# Tuning a minibinder against an anti-sigma factor antagonist

The starting design is a 70-residue helical minibinder that rests its third and fourth helices against a bacterial anti-sigma factor antagonist.

Target: MEIISSQFKHCDVVKVVGRLDSSTAPALIDQLNKITDENRYKIVMDFSELTFISSAGLRVLISTLKNCKRYNRGELVLASLAPNILSVFDLAGFTVIFKIYPDVLTAVGAF

Starting binder: PTDEELDESYRRLAEERLKGGKKSDVINLMHEVKASEHPERFFVIVFMVMRQSPKLRPFLKLAAEIFLSN

A model of the two together, with the target as the first chain:
């Protein structure tokens, strides 16, 4: 798994390449905490190269979303989900939890 | 306990709390979830239990809003 983080004027974009599971989730939460510890709460997850997500990965996303939304400070949004990943999210009902955009540019523009 | 035992414990609790199928059951359970030792793990399981029930499905957004508050 590879994590690529970029800071933009109004948000951060965090790209995850490969699998987000129990073995890789700790690295992602560490990177997201670096952002929120600097009081930055507007985050776009770029999932264009995400191939798999487990419940451990979902828990990282939910925990960070909760942190970002506290006191109306921001939000964690998702972008560029492959159809197989989106289908899993939709079937689990998590589309009511996360805002999902077709691409990173659209998600960034919404901030 | 193992992760499987913990998940099974949360599933059983969610099913027991939600068997009445009422909005108040969802609200009360979500406060229990937020106060639990593993709130995110418990929340994922509760959400999956609710998703499978037509009676509870209308309350999914409410459950998420409660969980994400504060």
């Amino acid at each position: 798994m590879e994590i690529i983080s970029s800071q933009f004027k109004h948000c951060d974009v965090v790209k995850v390449v490969g699998r987000l599971d129990s073995s890789t989730a700790p690295a992602l939460i560490d990177q997201l905490n670096k952002i929120t510890d600097e009081n930055r709460y507007k985050i776009v997850m770029d999932f264009s190269e995400l191939t798999f997500i487990s419940s451990a990965g979902l828990r990282v996303l939910i925990s960070t979303l909760k942190n970002c939304k506290r006191y109306n400070r921001g939000e964690l949004v998702l972008a560029s989900l492959a159809p197989n990943i989106l289908s899993v999210f939709d079937l689990a009902g998590f589309t009511v939890i996360f805002k999902i955009y077709p691409d990173v540019l659209t998600a960034v523009g919404a901030f | 306990p193992t992760d499987e035992e913990l998940d099974e414990s949360y599933r059983r609790l969610a099913e027991e709390r939600l068997k009445g199928g009422k909005k108040s059951d969802v609200i009360n359970l979500m406060h229990e979830v937020k106060a639990s030792e593993h709130p995110e793990r418990f929340f994922v399981i509760v959400f999956m239990v609710m998703r499978q029930s037509p009676k509870l499905r209308p309350f999914l957004k409410l459950a998420a809003e409660i969980f994400l508050s504060n």

Binder residues Phe43, Val44, Phe47, Phe67 and Leu68 cover a hydrophobic patch built around the target's Ile62, Leu65, Phe94 and Ile97. At its edges, binder Glu40 and Arg41 lie against target Arg59, and binder Arg51 hydrogen-bonds to the backbone of target Asp90.

Nothing here was measured: every structure and outcome is a computer prediction. Each mutant is made from the working design, the best binder so far, and compared with it.

## The face formed by helices 3 and 4

What do Phe67His and Leu68Arg do to helix 4?

Prediction: The mutant comes out far behind. The original pair touches target Ile62, Leu65 and Lys66, whereas the mutant has no reliable docked position. Polar replacements probably suit this greasy surface poorly.

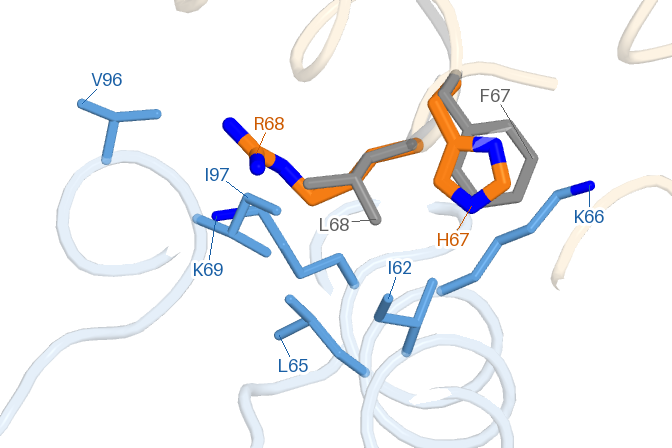
Phe67His and Leu68Arg overlaid on the earlier pose near target Ile62, Leu65 and Lys66, with old side chains gray, new ones orange and target residues blue. The close-ups each come from a single predicted structure, whose polar contacts are dashed; the text follows the consensus of the predictions, so the two can differ.

How do Glu40Asp, Val44Ile and Leu68Val fare?

Prediction: They underperform in silico. Beforehand, Glu40 meets target Arg59 and Ser63, Val44 meets target Phe94, and Leu68 meets target Leu65 and Lys66. Afterward, the binder's placement is uncertain. Each swap preserves chemical character, suggesting that length and shape matter too.

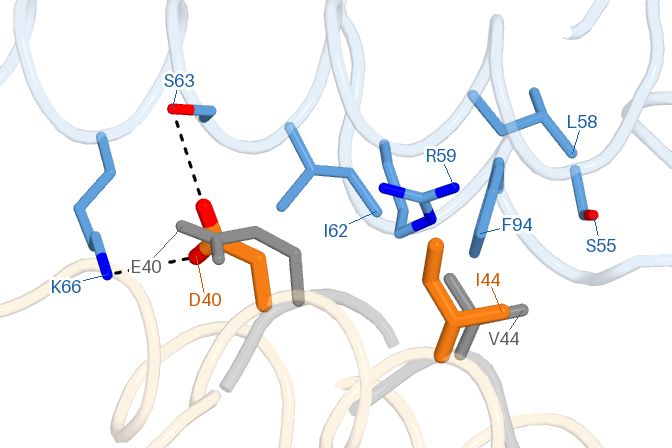
Glu40Asp and Val44Ile beside target Arg59, Ser63 and Phe94.

What about Phe47Met, in helix 3?

Prediction: It comes out far ahead and becomes the working design. The ring touches target Gly93, Phe94, Val96 and Ile97, while methionine keeps only the target's Phe94 and Ile97. A flexible hydrophobic chain may let the helix settle better: binder Arg51 now also forms a salt bridge with target Asp90.

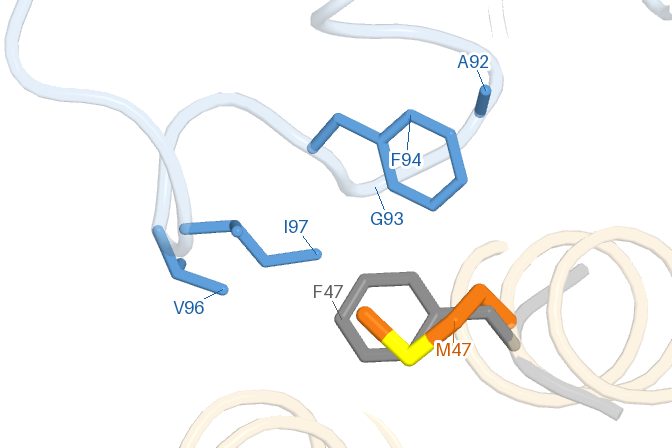
Phe47Met beside target Gly93, Phe94, Val96 and Ile97.

What follows from Phe43Leu, Met47Leu, Arg51Glu and Ala64Lys?

Prediction: The set is computed to be strongly unfavorable. Binder Phe43, Met47 and Ala64 all normally touch target Ile97, but no convincing complex emerges for the mutant. Glutamate may repel target Asp90, and lysine may crowd the patch with a charge.

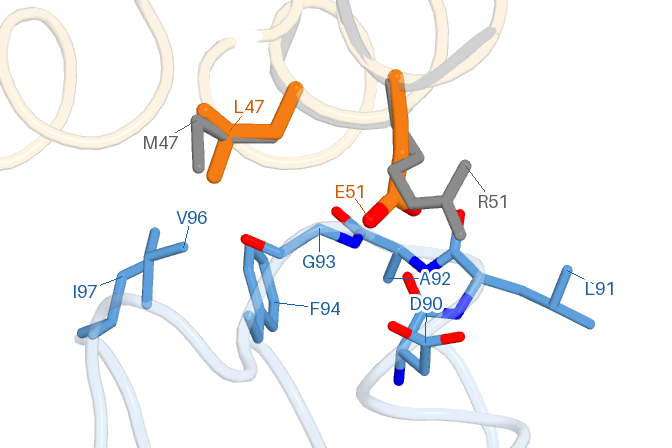
Met47Leu and Arg51Glu overlaid on the earlier pose near target Asp90, Phe94 and Ile97.

How does the binder respond to Glu40Gln with Met47Gly?

Prediction: It underperforms badly in silico, with no dependable pose. Glycine removes the side chain covering target Phe94 and Ile97 and tends to loosen helices, while glutamine removes a negative charge beside target Arg59. Either could contribute.

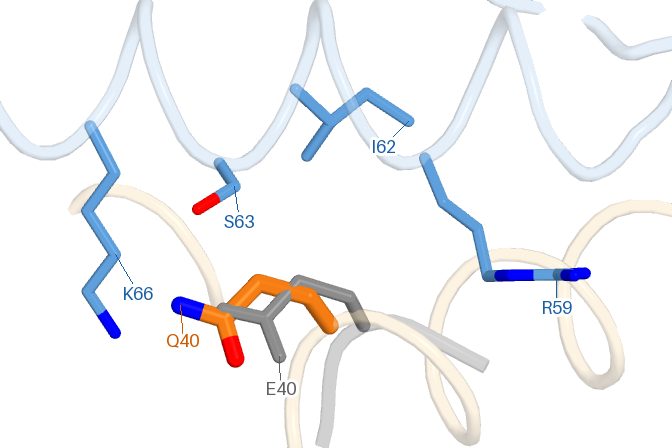
Glu40Gln beside target Arg59 and Ser63.

## Around the hydrophobic patch

What happens with three aromatics, Arg41Trp, Leu60Tyr and Lys61Phe?

Prediction: They are predicted to impair binding sharply. Tryptophan stays against target Arg59 without the like-charge pairing, tyrosine still only grazes target Val96, and phenylalanine meets that valine more fully. However, binder Met47 loses target Ile97 and binder Arg51 loses target Gly93, so the added bulk may unseat helix 3.

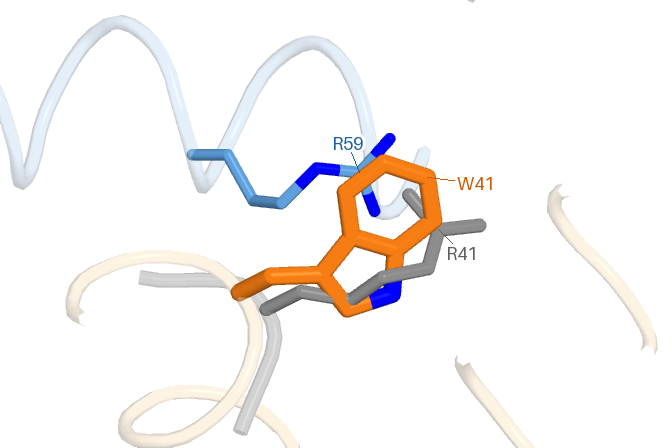
Arg41Trp beside target Arg59.

Where do Phe43Asn and Asn70Gln leave the design?

Prediction: Far behind, and without a trustworthy placement. Phe43 lies against target Ile62 and Ile97, whereas the binder's terminal Asn70 just brushes target Arg70 and Tyr71. Losing the ring is the likelier cause, though it is not tested alone.

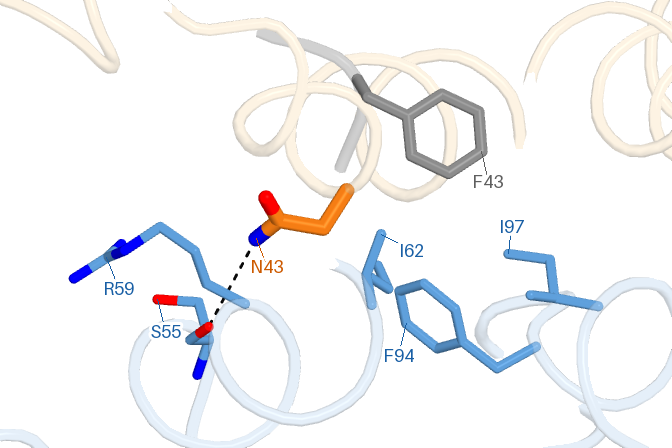
Phe43Asn among target Ile62, Phe94 and Ile97.

What is the effect of Arg41Lys, Arg51Tyr and Leu68Ala?

Prediction: It is computed to be highly unfavorable, and the docking becomes uncertain. Lysine retains the positive charge near target Arg59, tyrosine cannot form the salt bridge to target Asp90, and alanine offers target Leu65 much less surface.

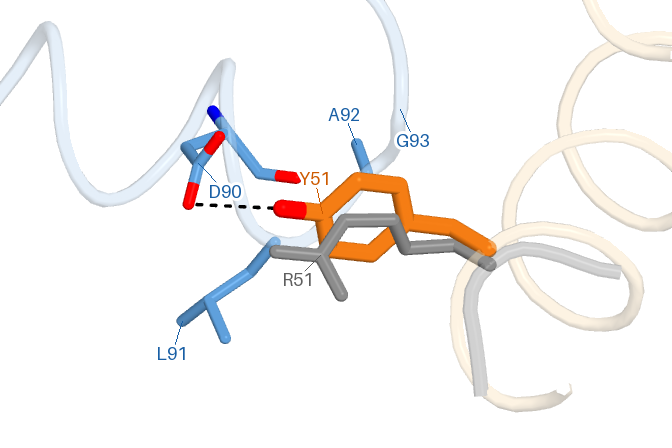
Arg51Tyr beside target Asp90, Leu91 and Gly93.

And Val44Tyr with Leu68Glu?

Prediction: This mutant falls far behind. With no reliable pose, the old contacts are the only guide: tyrosine may be too large for valine's place against target Phe94, and glutamate is probably a poor partner for target Leu65.

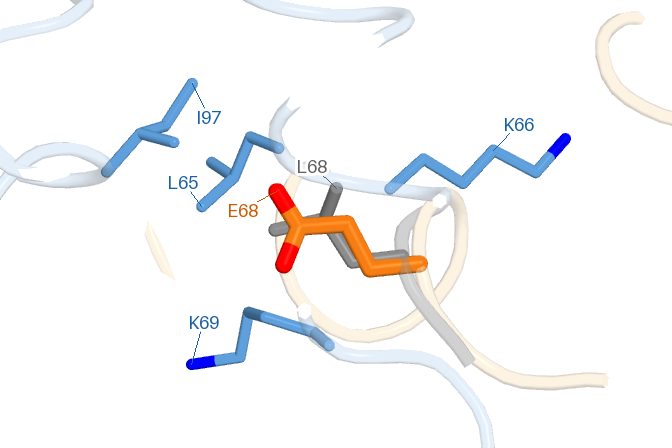
Leu68Glu overlaid on the earlier pose near target Leu65, Lys66 and Lys69.

What comes of Asp3Glu and Phe67Tyr?

Prediction: The pair outperforms the working design in silico and is carried forward. Tyrosine preserves the ring's contact with target Ile62 and adds a backbone hydrogen bond with target Lys66, which may explain the gain. Binder position 3 has no stable target contact before or after.

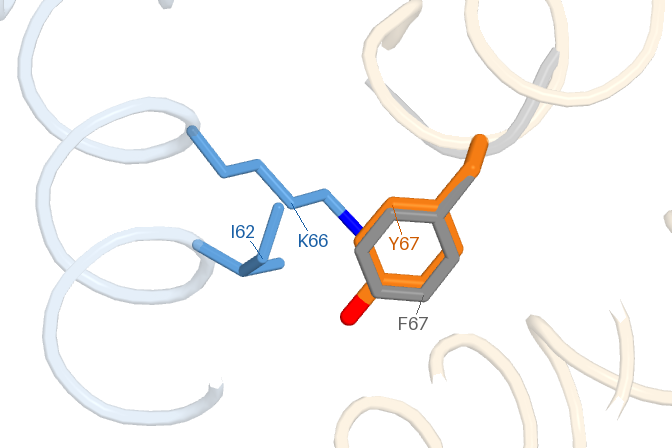
Phe67Tyr beside target Ile62 and Lys66.

## Helix 1 and the scaffold behind the interface

How do Met30Ile, His38Glu, Val46Thr and Pro54Lys play out?

Prediction: They are predicted to improve binding, and all are kept. None of these positions steadily touches the target in either design, yet binder Glu3 gains a salt bridge with target Arg59. Together they may shift how helix 1 sits.

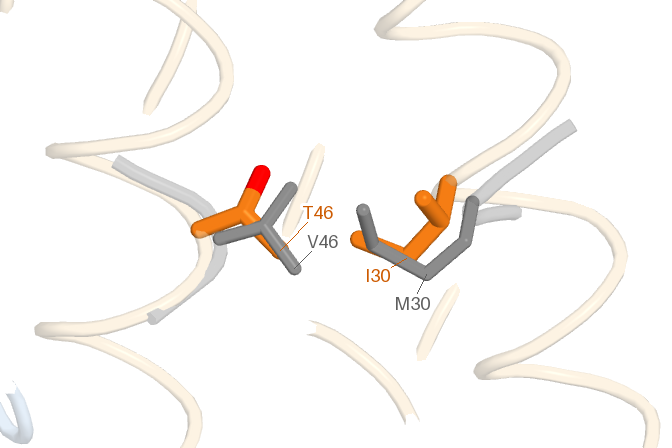
Met30Ile and Val46Thr, with no target residue near enough to draw.

What about Lys22Ser, Ala35Arg and Ile45Ala?

Prediction: This mutant comes out ahead and becomes the working design. The effect seems indirect, since neither old nor new side chains hold a target contact. Elsewhere, binder Asp7 gains a hydrogen bond to target Ser55 and a salt bridge with target Arg59, and binder Leu60 settles against target Gly93.

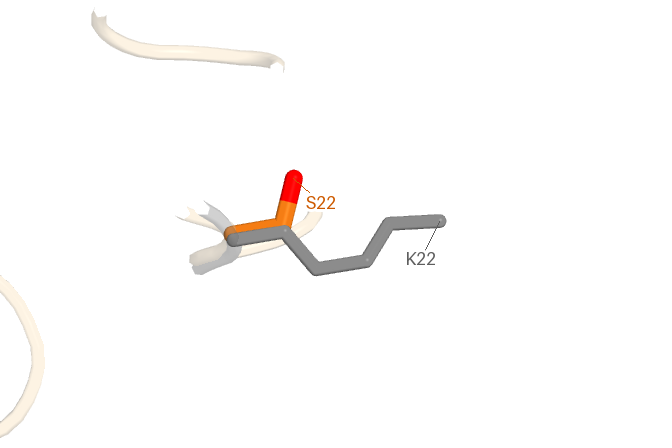
Lys22Ser, with no target residue within drawing range.

What does the reversion Glu3Asp do?

Prediction: It comes out about level, so Glu3 stays. Both acids form the salt bridge with target Arg59, suggesting that charge matters more than length here.

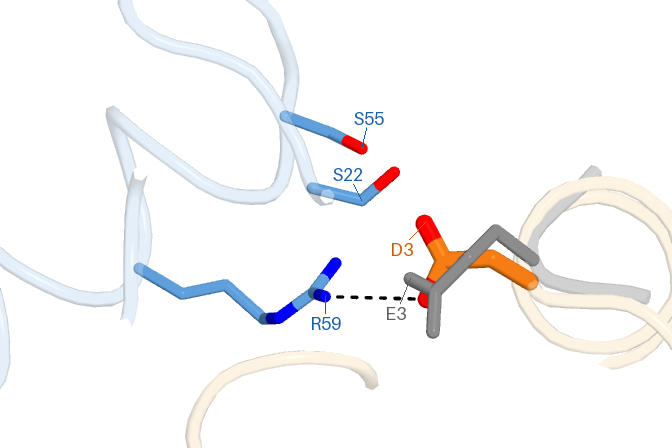
Glu3Asp near target Ser22, Ser55 and Arg59.

How do Asp7Thr and Glu40Gln compare?

Prediction: They are computed to be very unfavorable. Threonine loses the salt bridge to target Arg59 and only skims target Ser55. Glutamine still touches target Arg59 but leaves target Ser63. Removing two acids around one arginine plausibly explains the drop.

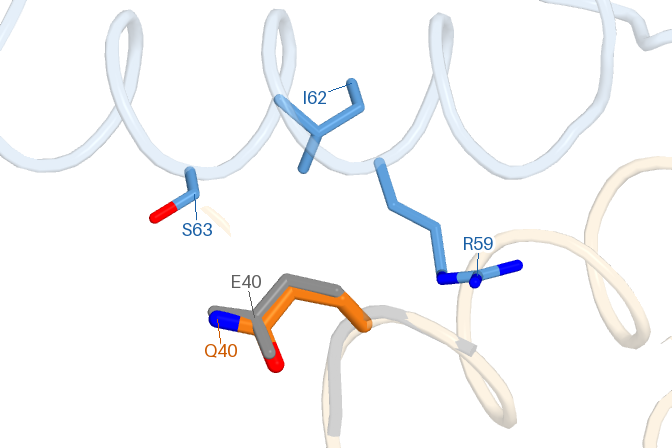
Glu40Gln near target Arg59, Ile62 and Ser63.

## The central patch and its flanks

What happens with Glu40Val, Phe43Val, Leu60Phe and Ser69Glu?

Prediction: The mutant underperforms heavily in silico and cannot be placed with confidence. Valines may be poor substitutes for the acid beside target Arg59 and the ring spanning target Ile62, Phe94 and Ile97. Changes to Leu60, against target Gly93, and Ser69, grazing target Lys66, could also matter.

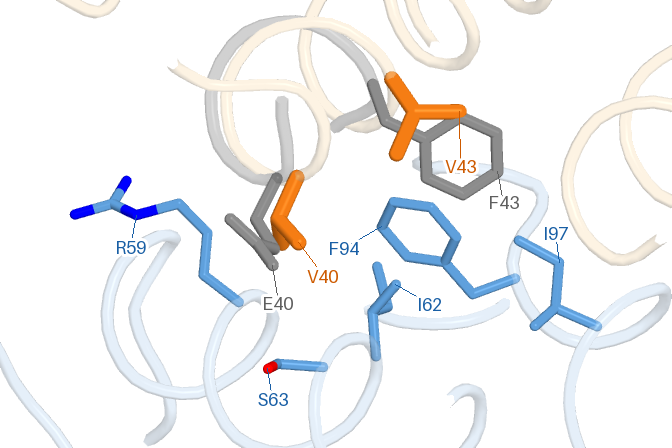
Glu40Val and Phe43Val beside target Arg59, Ile62 and Phe94.

Where do Met47His and Arg51Lys land?

Prediction: Far behind. Histidine keeps methionine's partners and adds a hydrogen bond to the backbone of target Gly93. Lysine retains the salt bridge to target Asp90 but loses the hydrogen bond to its backbone and the contact with target Leu91. Binder Leu60 also leaves target Gly93. Burying a polar ring, or losing arginine's forked tip, may outweigh the new bond.

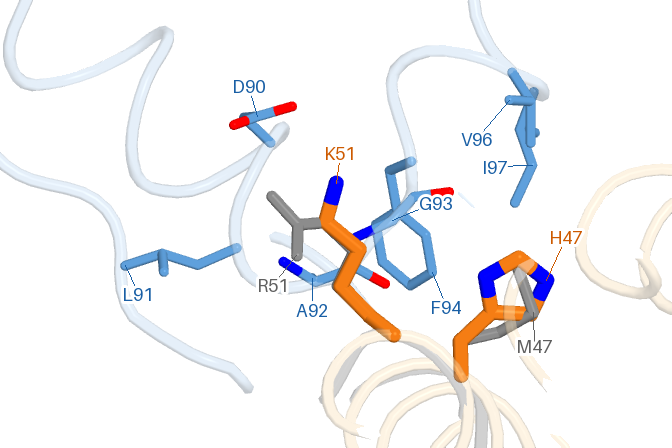
Met47His and Arg51Lys beside target Asp90, Gly93 and Phe94.

What do Phe43Met and Leu68Asp bring?

Prediction: They are predicted to impair binding greatly. Methionine holds target Ile62 but loses target Phe94 and Ile97, and aspartate scarcely reaches target Leu65 and Lys66. Binder Glu40 and Val44 gain contacts, but binder Lys34 ends up near the like-charged target Lys66. Thinner hydrophobic cover is a likely cause.

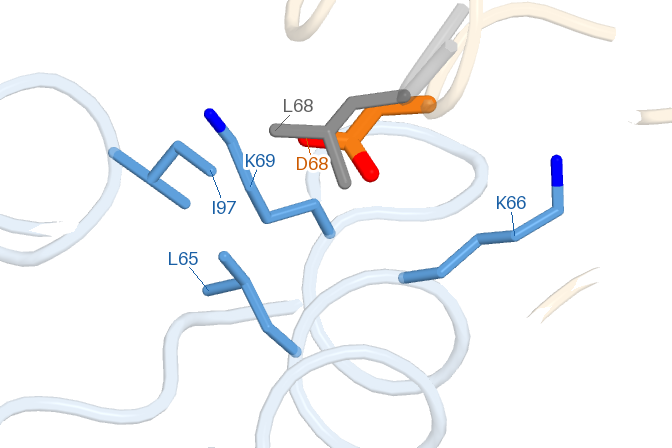
Leu68Asp near target Leu65, Lys66 and Lys69.

## What this target wants

The best design comes out far ahead of the start in the prediction. It carries Asp3Glu, Lys22Ser, Met30Ile, Ala35Arg, His38Glu, Ile45Ala, Val46Thr, Phe47Met, Pro54Lys and Phe67Tyr.

Final binder: PTEEELDESYRRLAEERLKGGSKSDVINLIHEVKRSEEPERFFVATMMVMRQSKKLRPFLKLAAEIYLSN

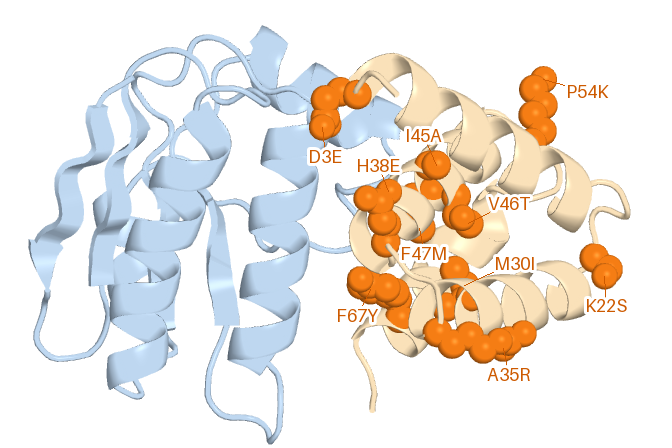
The final complex, with the target pale blue, the binder pale orange and side chains that differ from the start as orange spheres.

The predictions favor a closely fitted hydrophobic center on the binder: Phe43, Val44 and flexible Met47 over target Phe94, small Ala64 against target Ile97, an aromatic at 67 against target Ile62, and Leu68 against target Leu65. Only methionine's gain is isolated by a single mutation; the other preferences are inferred from combinations.

At the edges, they favor acids at binder positions 3, 7 and 40 around target Arg59, and arginine at binder position 51 to engage both the charge and the backbone of target Asp90. Scaffold changes that bring helix 1 into contact also appear useful.

They argue against polar or charged replacements over the patch, shorter side chains at binder positions 43 and 68, and clusters of new aromatics at the rim, even when these add a contact.